# Tuning a nanobody against an Actinoplanes DNA ligase

The surface this nanobody covered ran from the target's N-terminal loop across neighbouring strands to a short helical stretch, mixing hydrophobic side chains with charged ones. The target was an ATP-dependent DNA ligase from Actinoplanes, possibly just one domain of it.

Target sequence: MNEPPAVTEPAFVLHDHRKPRPHFDLRLEQDGVLRSWALPRGLPTDPARNRLAIAVPDHALDHLTYTDEHKFIADIGWWQPEDSNDRRLLFTLHGRGPARRYALIHTGGTSWLAHLTKDQPAA

Starting nanobody (VHH) sequence: QVQLQESGGGLVQAGGSLRLSCAASGRTDIIDSVGWFRQAPGKEREFVAAINFRRDRTYDADSVKGRFAISRDNAKNTVYLQMNSLKPEDTAVYYCAAQLIIRRVSLPEEYHYWGQGTQVTVSS

In silico complex, binder last:
Amino acid sequence: MNEPPAVTEPAFVLHDHRKPRPHFDLRLEQDGVLRSWALPRGLPTDPARNRLAIAVPDHALDHLTYTDEHKFIADIGWWQPEDSNDRRLLFTLHGRGPARRYALIHTGGTSWLAHLTKDQPAA
Amino acid sequence: QVQLQESGGGLVQAGGSLRLSCAASGRTDIIDSVGWFRQAPGKEREFVAAINFRRDRTYDADSVKGRFAISRDNAKNTVYLQMNSLKPEDTAVYYCAAQLIIRRVSLPEEYHYWGQGTQVTVSS
């Protein structure tokens, strides 16, 4: 019995979460868990307009595909980390549409900013 | 939020052919891969073939390589398993399953949505 080669990169999911109020949750697979941020307004769509991201507790990996009556998958795929440090994560999300490149910038406590970079991967 | 339904199973003589279909409904936009597994009585569920949509790549178990071909019709949200040169040992219930992100394509626990199965019986 031969198994085809595994093909994996670290995963991400963007959950559309309807409670307690509509928001999104971005979850990035890292070090065996899903690092997670709540995004009251979702991911940014304009490089000139950053959006709030609130760090929340890590989730177990099986939450990657979790859904219920109040939580849906808005996007799912792989993420590619780039140069990062304690204050800033730079990365590309490879979801169901064009790849999109972001930064998460720590501003204090649980507060971060989500930024859509001006330079984006070619389609 | 994904539903899968298999069809196309039945009884066929050795050397014959069948085409199985796996129709997807619901949130089909989030499906990254569809795989086919089979399970004969008293045996563990066995990987048969898979197709990854984003990478446009197929995977086959060695036991079916050259005889089975997996393909996709995007317009109908349907994945097909063409089974040729069937043998009695291909007798099993065939299941389609979906991954929302490709991981190990041969491991059933890496698939999140499953169909109900369709019986394939190959007589000698």

All structures and outcomes here came from model predictions, not experiments. Residues are numbered sequentially along each chain, without an antibody numbering scheme. A script chose the mutations, and each was made in and compared with the reference, meaning the best design up to that point.

## Trial 1: R27Y

Arg27, in the nanobody's CDR1, hydrogen-bonded to the backbone of target Ile73. Swapping it for tyrosine left the predicted association with the target about where it was.

The ring only grazed target Ile73 and Ala74, so the hydrogen bond seemed dispensable here, at least with another large side chain in its place. Arg27 stayed.

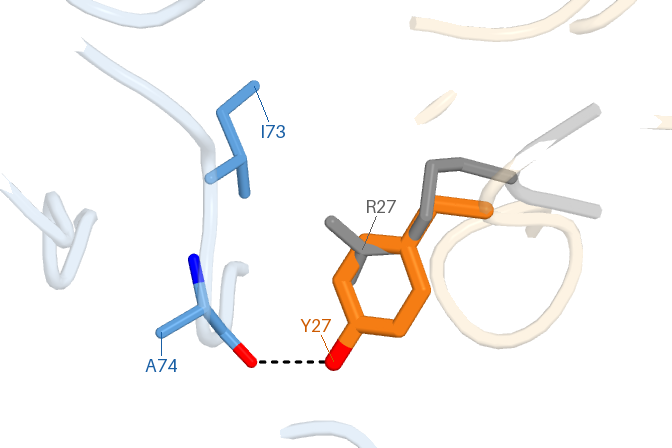
R27Y beside target Ile73 and Ala74, with the old side chain in gray, the new one in orange and target residues in blue. Here and below, any dashes link polar atoms that lie close in one sampled model; a bond that most other predictions lack is treated as absent in the text.

## Trial 2: D32V

Asp32 in CDR1 made only glancing contact with target Arg96. The modelled interaction was essentially unaffected by a change to valine.

Valine was just as peripheral. Elsewhere, nanobody Gln1 gained a hydrogen bond to the target's Ile73 backbone, and Ile30 settled against target Ile76 and Arg96. Meanwhile, nanobody Arg54 lost its bond to the target's Gly95 backbone, and Tyr59 left target Pro4. These shifts may have cancelled out, and Asp32 was retained.

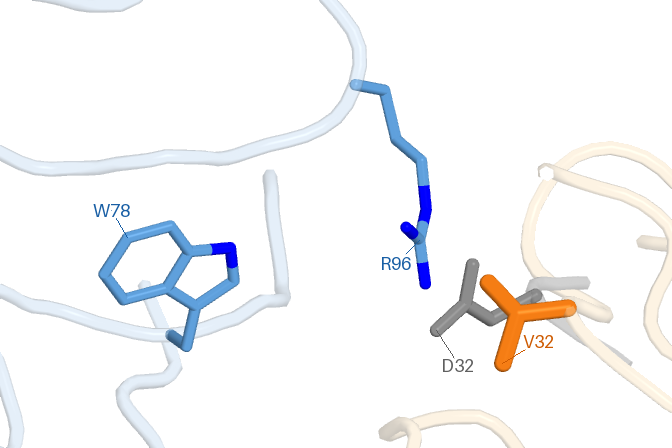
D32V with target Trp78 and Arg96.

## Trial 3: L100G

Leu100 in CDR3 rested against target Thr65. With glycine there, predicted recognition of the target was far poorer than in the reference.

The variant could not be placed on the target reliably. Glycine removes a hydrophobic side chain and loosens the backbone, and either effect could have unsettled CDR3. The mutation was dropped.

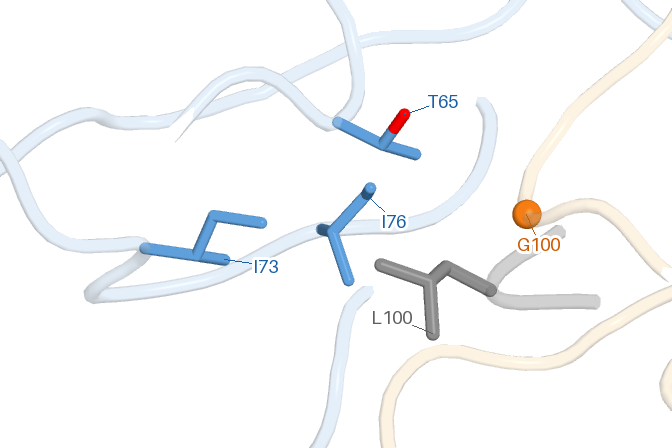
L100G with target Thr65, Ile73 and Ile76.

## Trial 4: R104K

Arg104 in CDR3 brushed target Glu3 and Ala6. Relative to the reference, R104K did not appreciably alter the computed association.

Lysine lay against target Glu3. It preserved a long, positive side chain beside an acidic residue, which probably explained the tolerance. The reference kept its arginine.

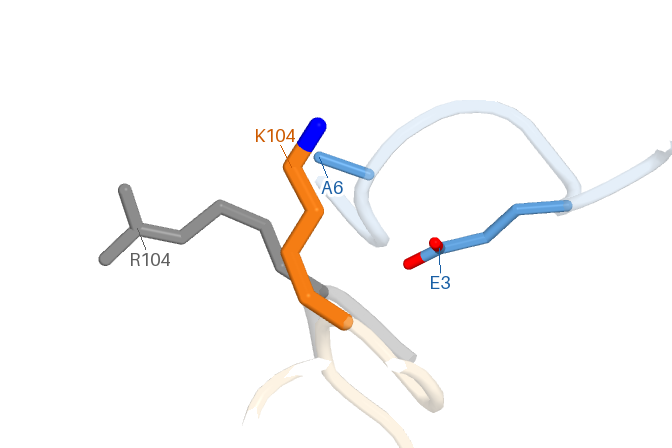
R104K near target Glu3 and Ala6.

## Trial 5: I101V

Ile101 in CDR3 nestled against target Ala11, Gly77 and Trp78. The predicted interaction hardly changed when it was shortened to valine.

Valine still met Ala11 and Gly77 but traded Trp78 for Ile76, which nanobody Ile30 now also reached. This largely nonpolar patch apparently accepted either branched side chain. Ile101 remained.

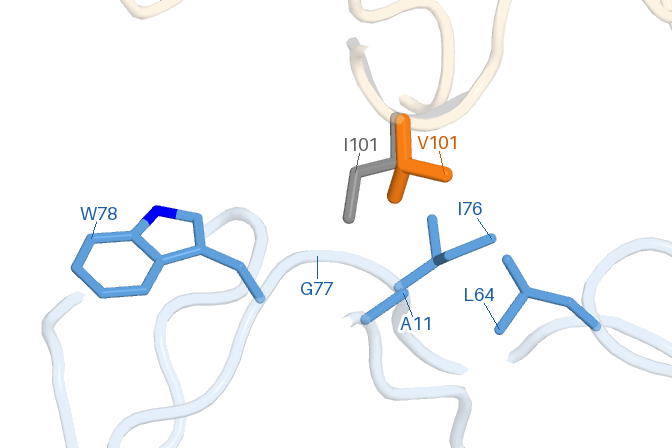
I101V among target Ala11, Leu64, Ile76, Gly77 and Trp78.

## Trial 6: L100I

Leu100, the CDR3 residue leaning on target Thr65, was replaced by its isomer isoleucine. Modelled recognition was poorer than in the reference.

No dependable binding pose emerged. Isoleucine is as hydrophobic as leucine but branches closer to the backbone, which suggested that shape mattered at this position. Leucine stayed.

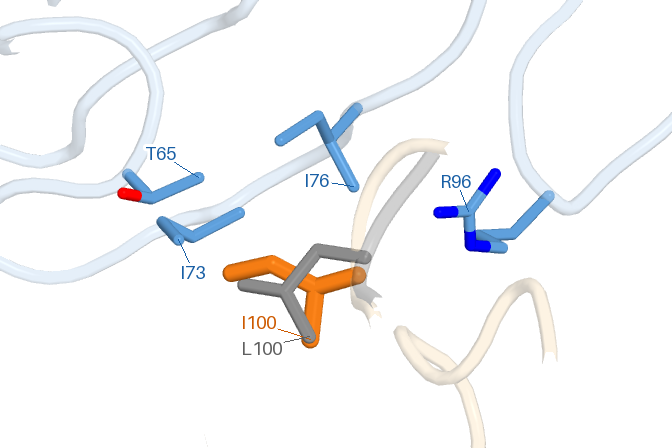
L100I with target Thr65, Ile73, Ile76 and Arg96.

## Trial 7: I30L

Ile30 in CDR1 sat against target Ile73. Changing it to leucine strengthened the predicted association with the target.

Leu30 held on to Ile73 and added a hydrogen bond from its own backbone to target Arg96. Nanobody Gln1 now both touched Ile73 and bonded to its backbone, while Arg27 gained a bond to the backbone of target Ala74. Nanobody Arg54 gave up its bond to target Gly95 but also escaped the like charge of Arg96.

Moving the branch away from the backbone may have let CDR1 seat more comfortably. I30L was carried forward as the new reference.

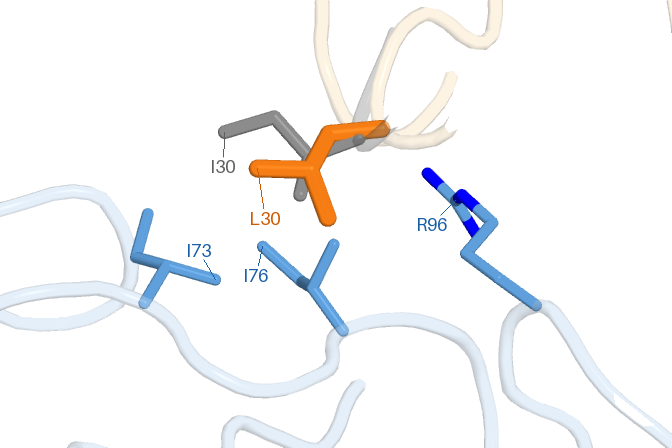
I30L with target Ile73, Ile76 and Arg96.

## Trial 8: Y59F

Tyr59 in CDR2 lay against target Glu3 and Pro4. Removing its hydroxyl to give phenylalanine had little effect on the computed interaction.

Phe59 made no lasting contact with the target, so the tyrosine's contacts had probably contributed little. The mutation was not kept.

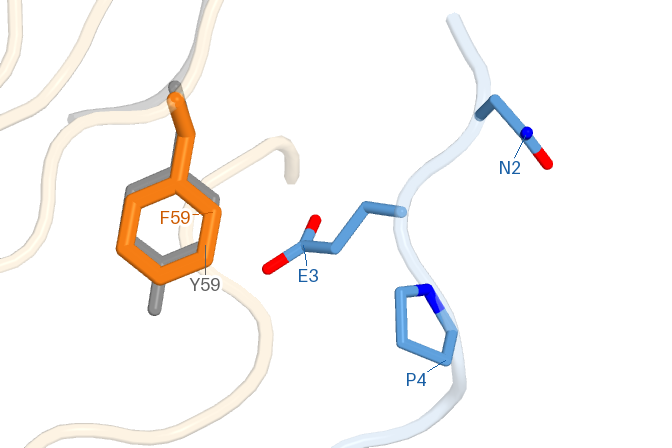
Y59F near target Asn2, Glu3 and Pro4.

## Trial 9: S106N

Ser106 in CDR3 touched target Met1 and hydrogen-bonded to Glu3. In the S106N variant, predicted recognition roughly equalled that of the reference.

Asparagine kept the Met1 contact but not the bond to Glu3. The backbone of nanobody Val105 also let go of Glu3, while Tyr59 picked up target Pro5. Chain ends are often flexible, which may have made these bonds cheap to lose. Ser106 stayed.

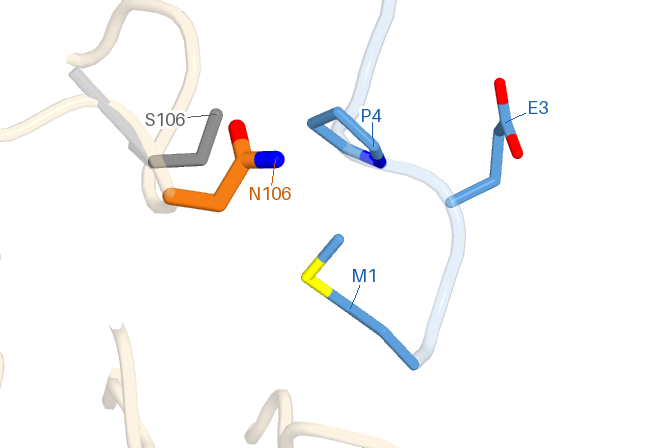
S106N beside target Met1, Glu3 and Pro4.

## Trial 10: L100I

L100I was tried again, now alongside Leu30. In this reference, Leu100 contacted target Thr65 and Ile76, and its backbone hydrogen-bonded to Arg96. The mutation weakened the modelled association.

Isoleucine preserved all of those contacts. Nanobody Asp32 even gained a salt bridge to target Arg96, and Ile101 reached target Ile76, so the contacts did not explain the decline. Taken with the earlier substitutions, the result suggested a need for leucine's particular shape, and Leu100 was retained.

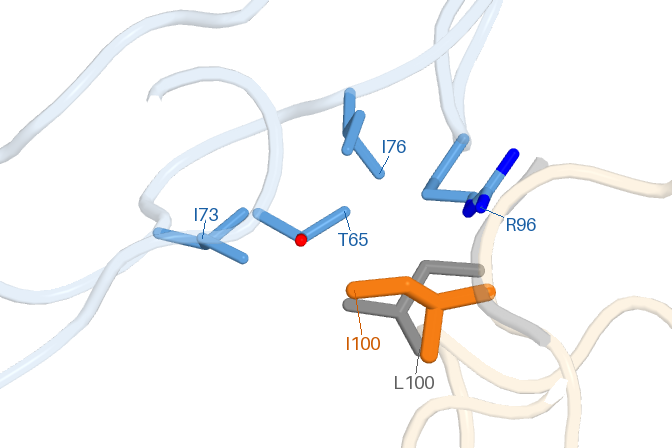
L100I in the Leu30 background, with target Thr65, Ile73, Ile76 and Arg96.

## Trial 11: I102L

Ile102 in CDR3 pressed against target Val7. The predicted interaction benefited when it became leucine.

Leu102 touched the same valine, so the contacts offered no clear reason. A snugger hydrophobic fit or a more relaxed loop backbone was possible. I102L joined I30L in the new reference.

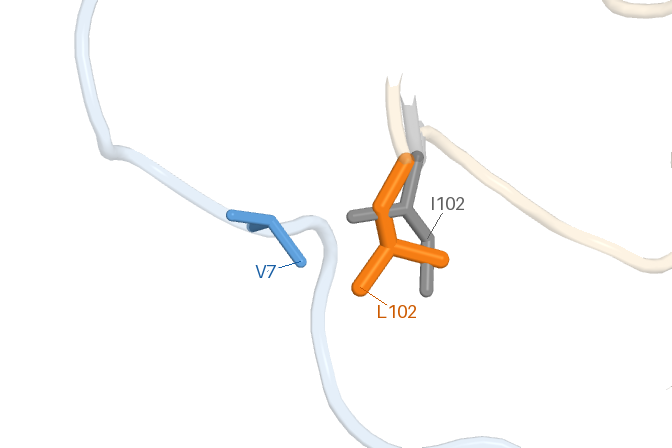
I102L against target Val7.

## Trial 12: V105T

Val105 in CDR3 leaned on target Glu3 and hydrogen-bonded to it through the nanobody backbone. With threonine there, computed recognition was about equal to the reference's.

Threonine kept the backbone bond and exchanged the packing for a side-chain hydrogen bond to Glu3. Such a bond competes with water, which may explain the even trade. Val105 remained.

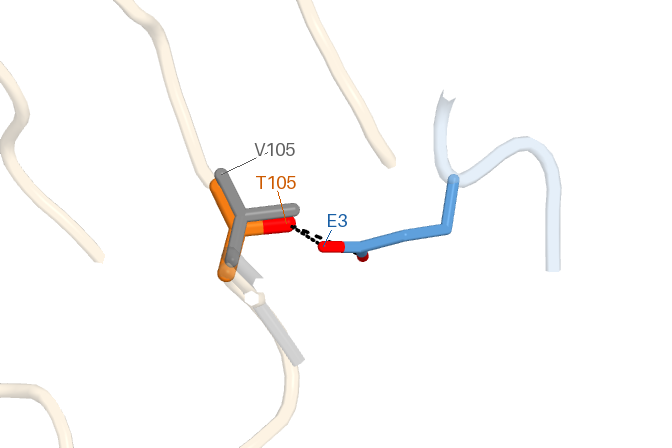
V105T beside target Glu3.

## Trial 13: R55G

Arg55 in CDR2 lay along target Val7 and formed a salt bridge with Glu9. Relative to the reference, R55G weakened the predicted association.

Glycine had no persistent target contact, and neighbouring nanobody Arg54 lost its own salt bridge to Glu9. Arginine offers a long stem for packing and a charged tip for pairing, and losing both likely loosened CDR2's hold. The mutation was discarded.

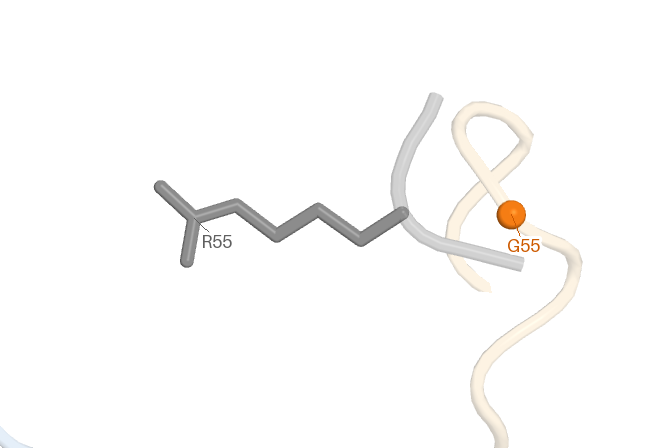
R55G, with the old binder overlaid on the new pose and no target residue close enough to draw.

## Trial 14: R27S

By this point, Arg27 in CDR1 hydrogen-bonded to the backbones of target Ile73 and Ala74. The modelled interaction suffered when serine took its place.

Serine did not stay in touch with the target. Nanobody Arg54 lost its salt bridge to target Glu9 and moved near the like-charged Arg96, while nanobody Arg104 lost its salt bridge to target Glu3 and its contact with Ala6.

Since tyrosine had been tolerated earlier, size may have mattered more than charge. Alternatively, the arginine may have become more important as the design changed. It was kept.

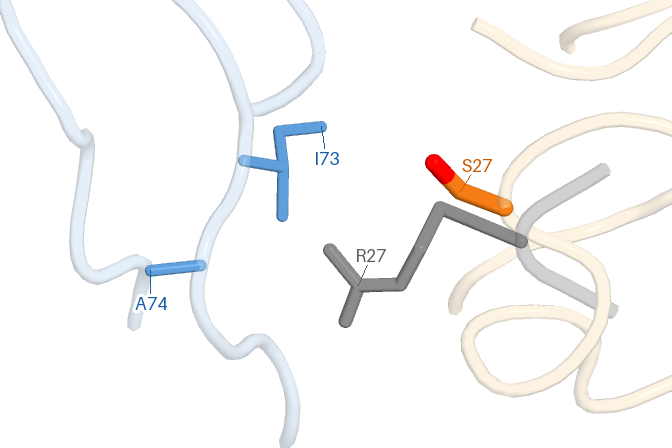
R27S with target Ile73 and Ala74.

## Trial 15: S106V

Ser106 in CDR3 contacted target Met1 and bonded to Glu3 through both backbone and side chain. In the valine variant, predicted recognition was much the same as in the reference.

Valine rested on Met1 and Glu3 without either hydrogen bond, and nanobody Arg104 slipped off target Ala6. As with asparagine, the serine's bonding appeared expendable. The reference stood.

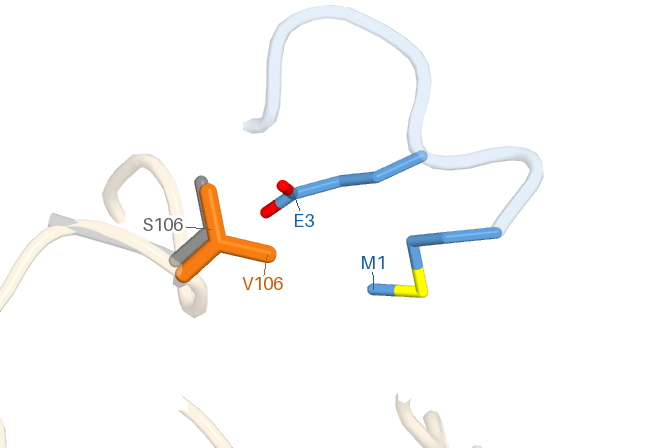
S106V beside target Met1 and Glu3.

## The final design

The best design carried I30L and I102L. It was predicted to bind far better than the starting nanobody, although its modelled interface was only moderately certain.

Final sequence: QVQLQESGGGLVQAGGSLRLSCAASGRTDLIDSVGWFRQAPGKEREFVAAINFRRDRTYDADSVKGRFAISRDNAKNTVYLQMNSLKPEDTAVYYCAAQLILRRVSLPEEYHYWGQGTQVTVSS

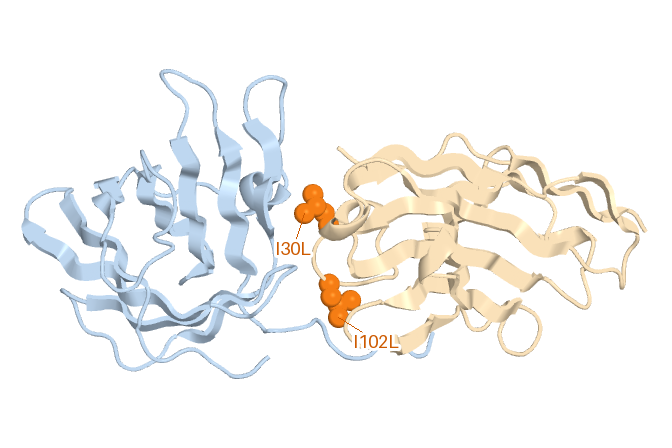
The whole final complex, with the target in pale blue, the nanobody in pale orange and the side chains changed by I30L and I102L as orange spheres.

## What this target wanted from a binder

The predictions favored leucine at nanobody position 30 against target Ile73, at 100 against Thr65 and Ile76, and at 102 against Val7. Isoleucine did worse at each, and glycine at 100 was especially costly. That preference should not be assumed everywhere, since isoleucine and valine served about equally at 101, over target Ala11 and Gly77.

They also favored arginine at 55, paired with target Glu9, and a large side chain at 27, with arginine the safest choice for reaching the backbone of target Ile73 and Ala74. Small residues at either position were best avoided. Nanobody Arg54, Arg103 and Arg104 formed further modelled salt bridges with target Glu9, Glu29 and Glu3, respectively, though none was tested by removing its charge.

Nanobody positions 32, 59, 105 and 106 tolerated the substitutions tried, as did 104 with its charge preserved. Adding or removing hydrogen bonds at the target's N-terminal tip made little predicted difference. The computed gains came instead from changing the shape of hydrophobic side chains already at the interface.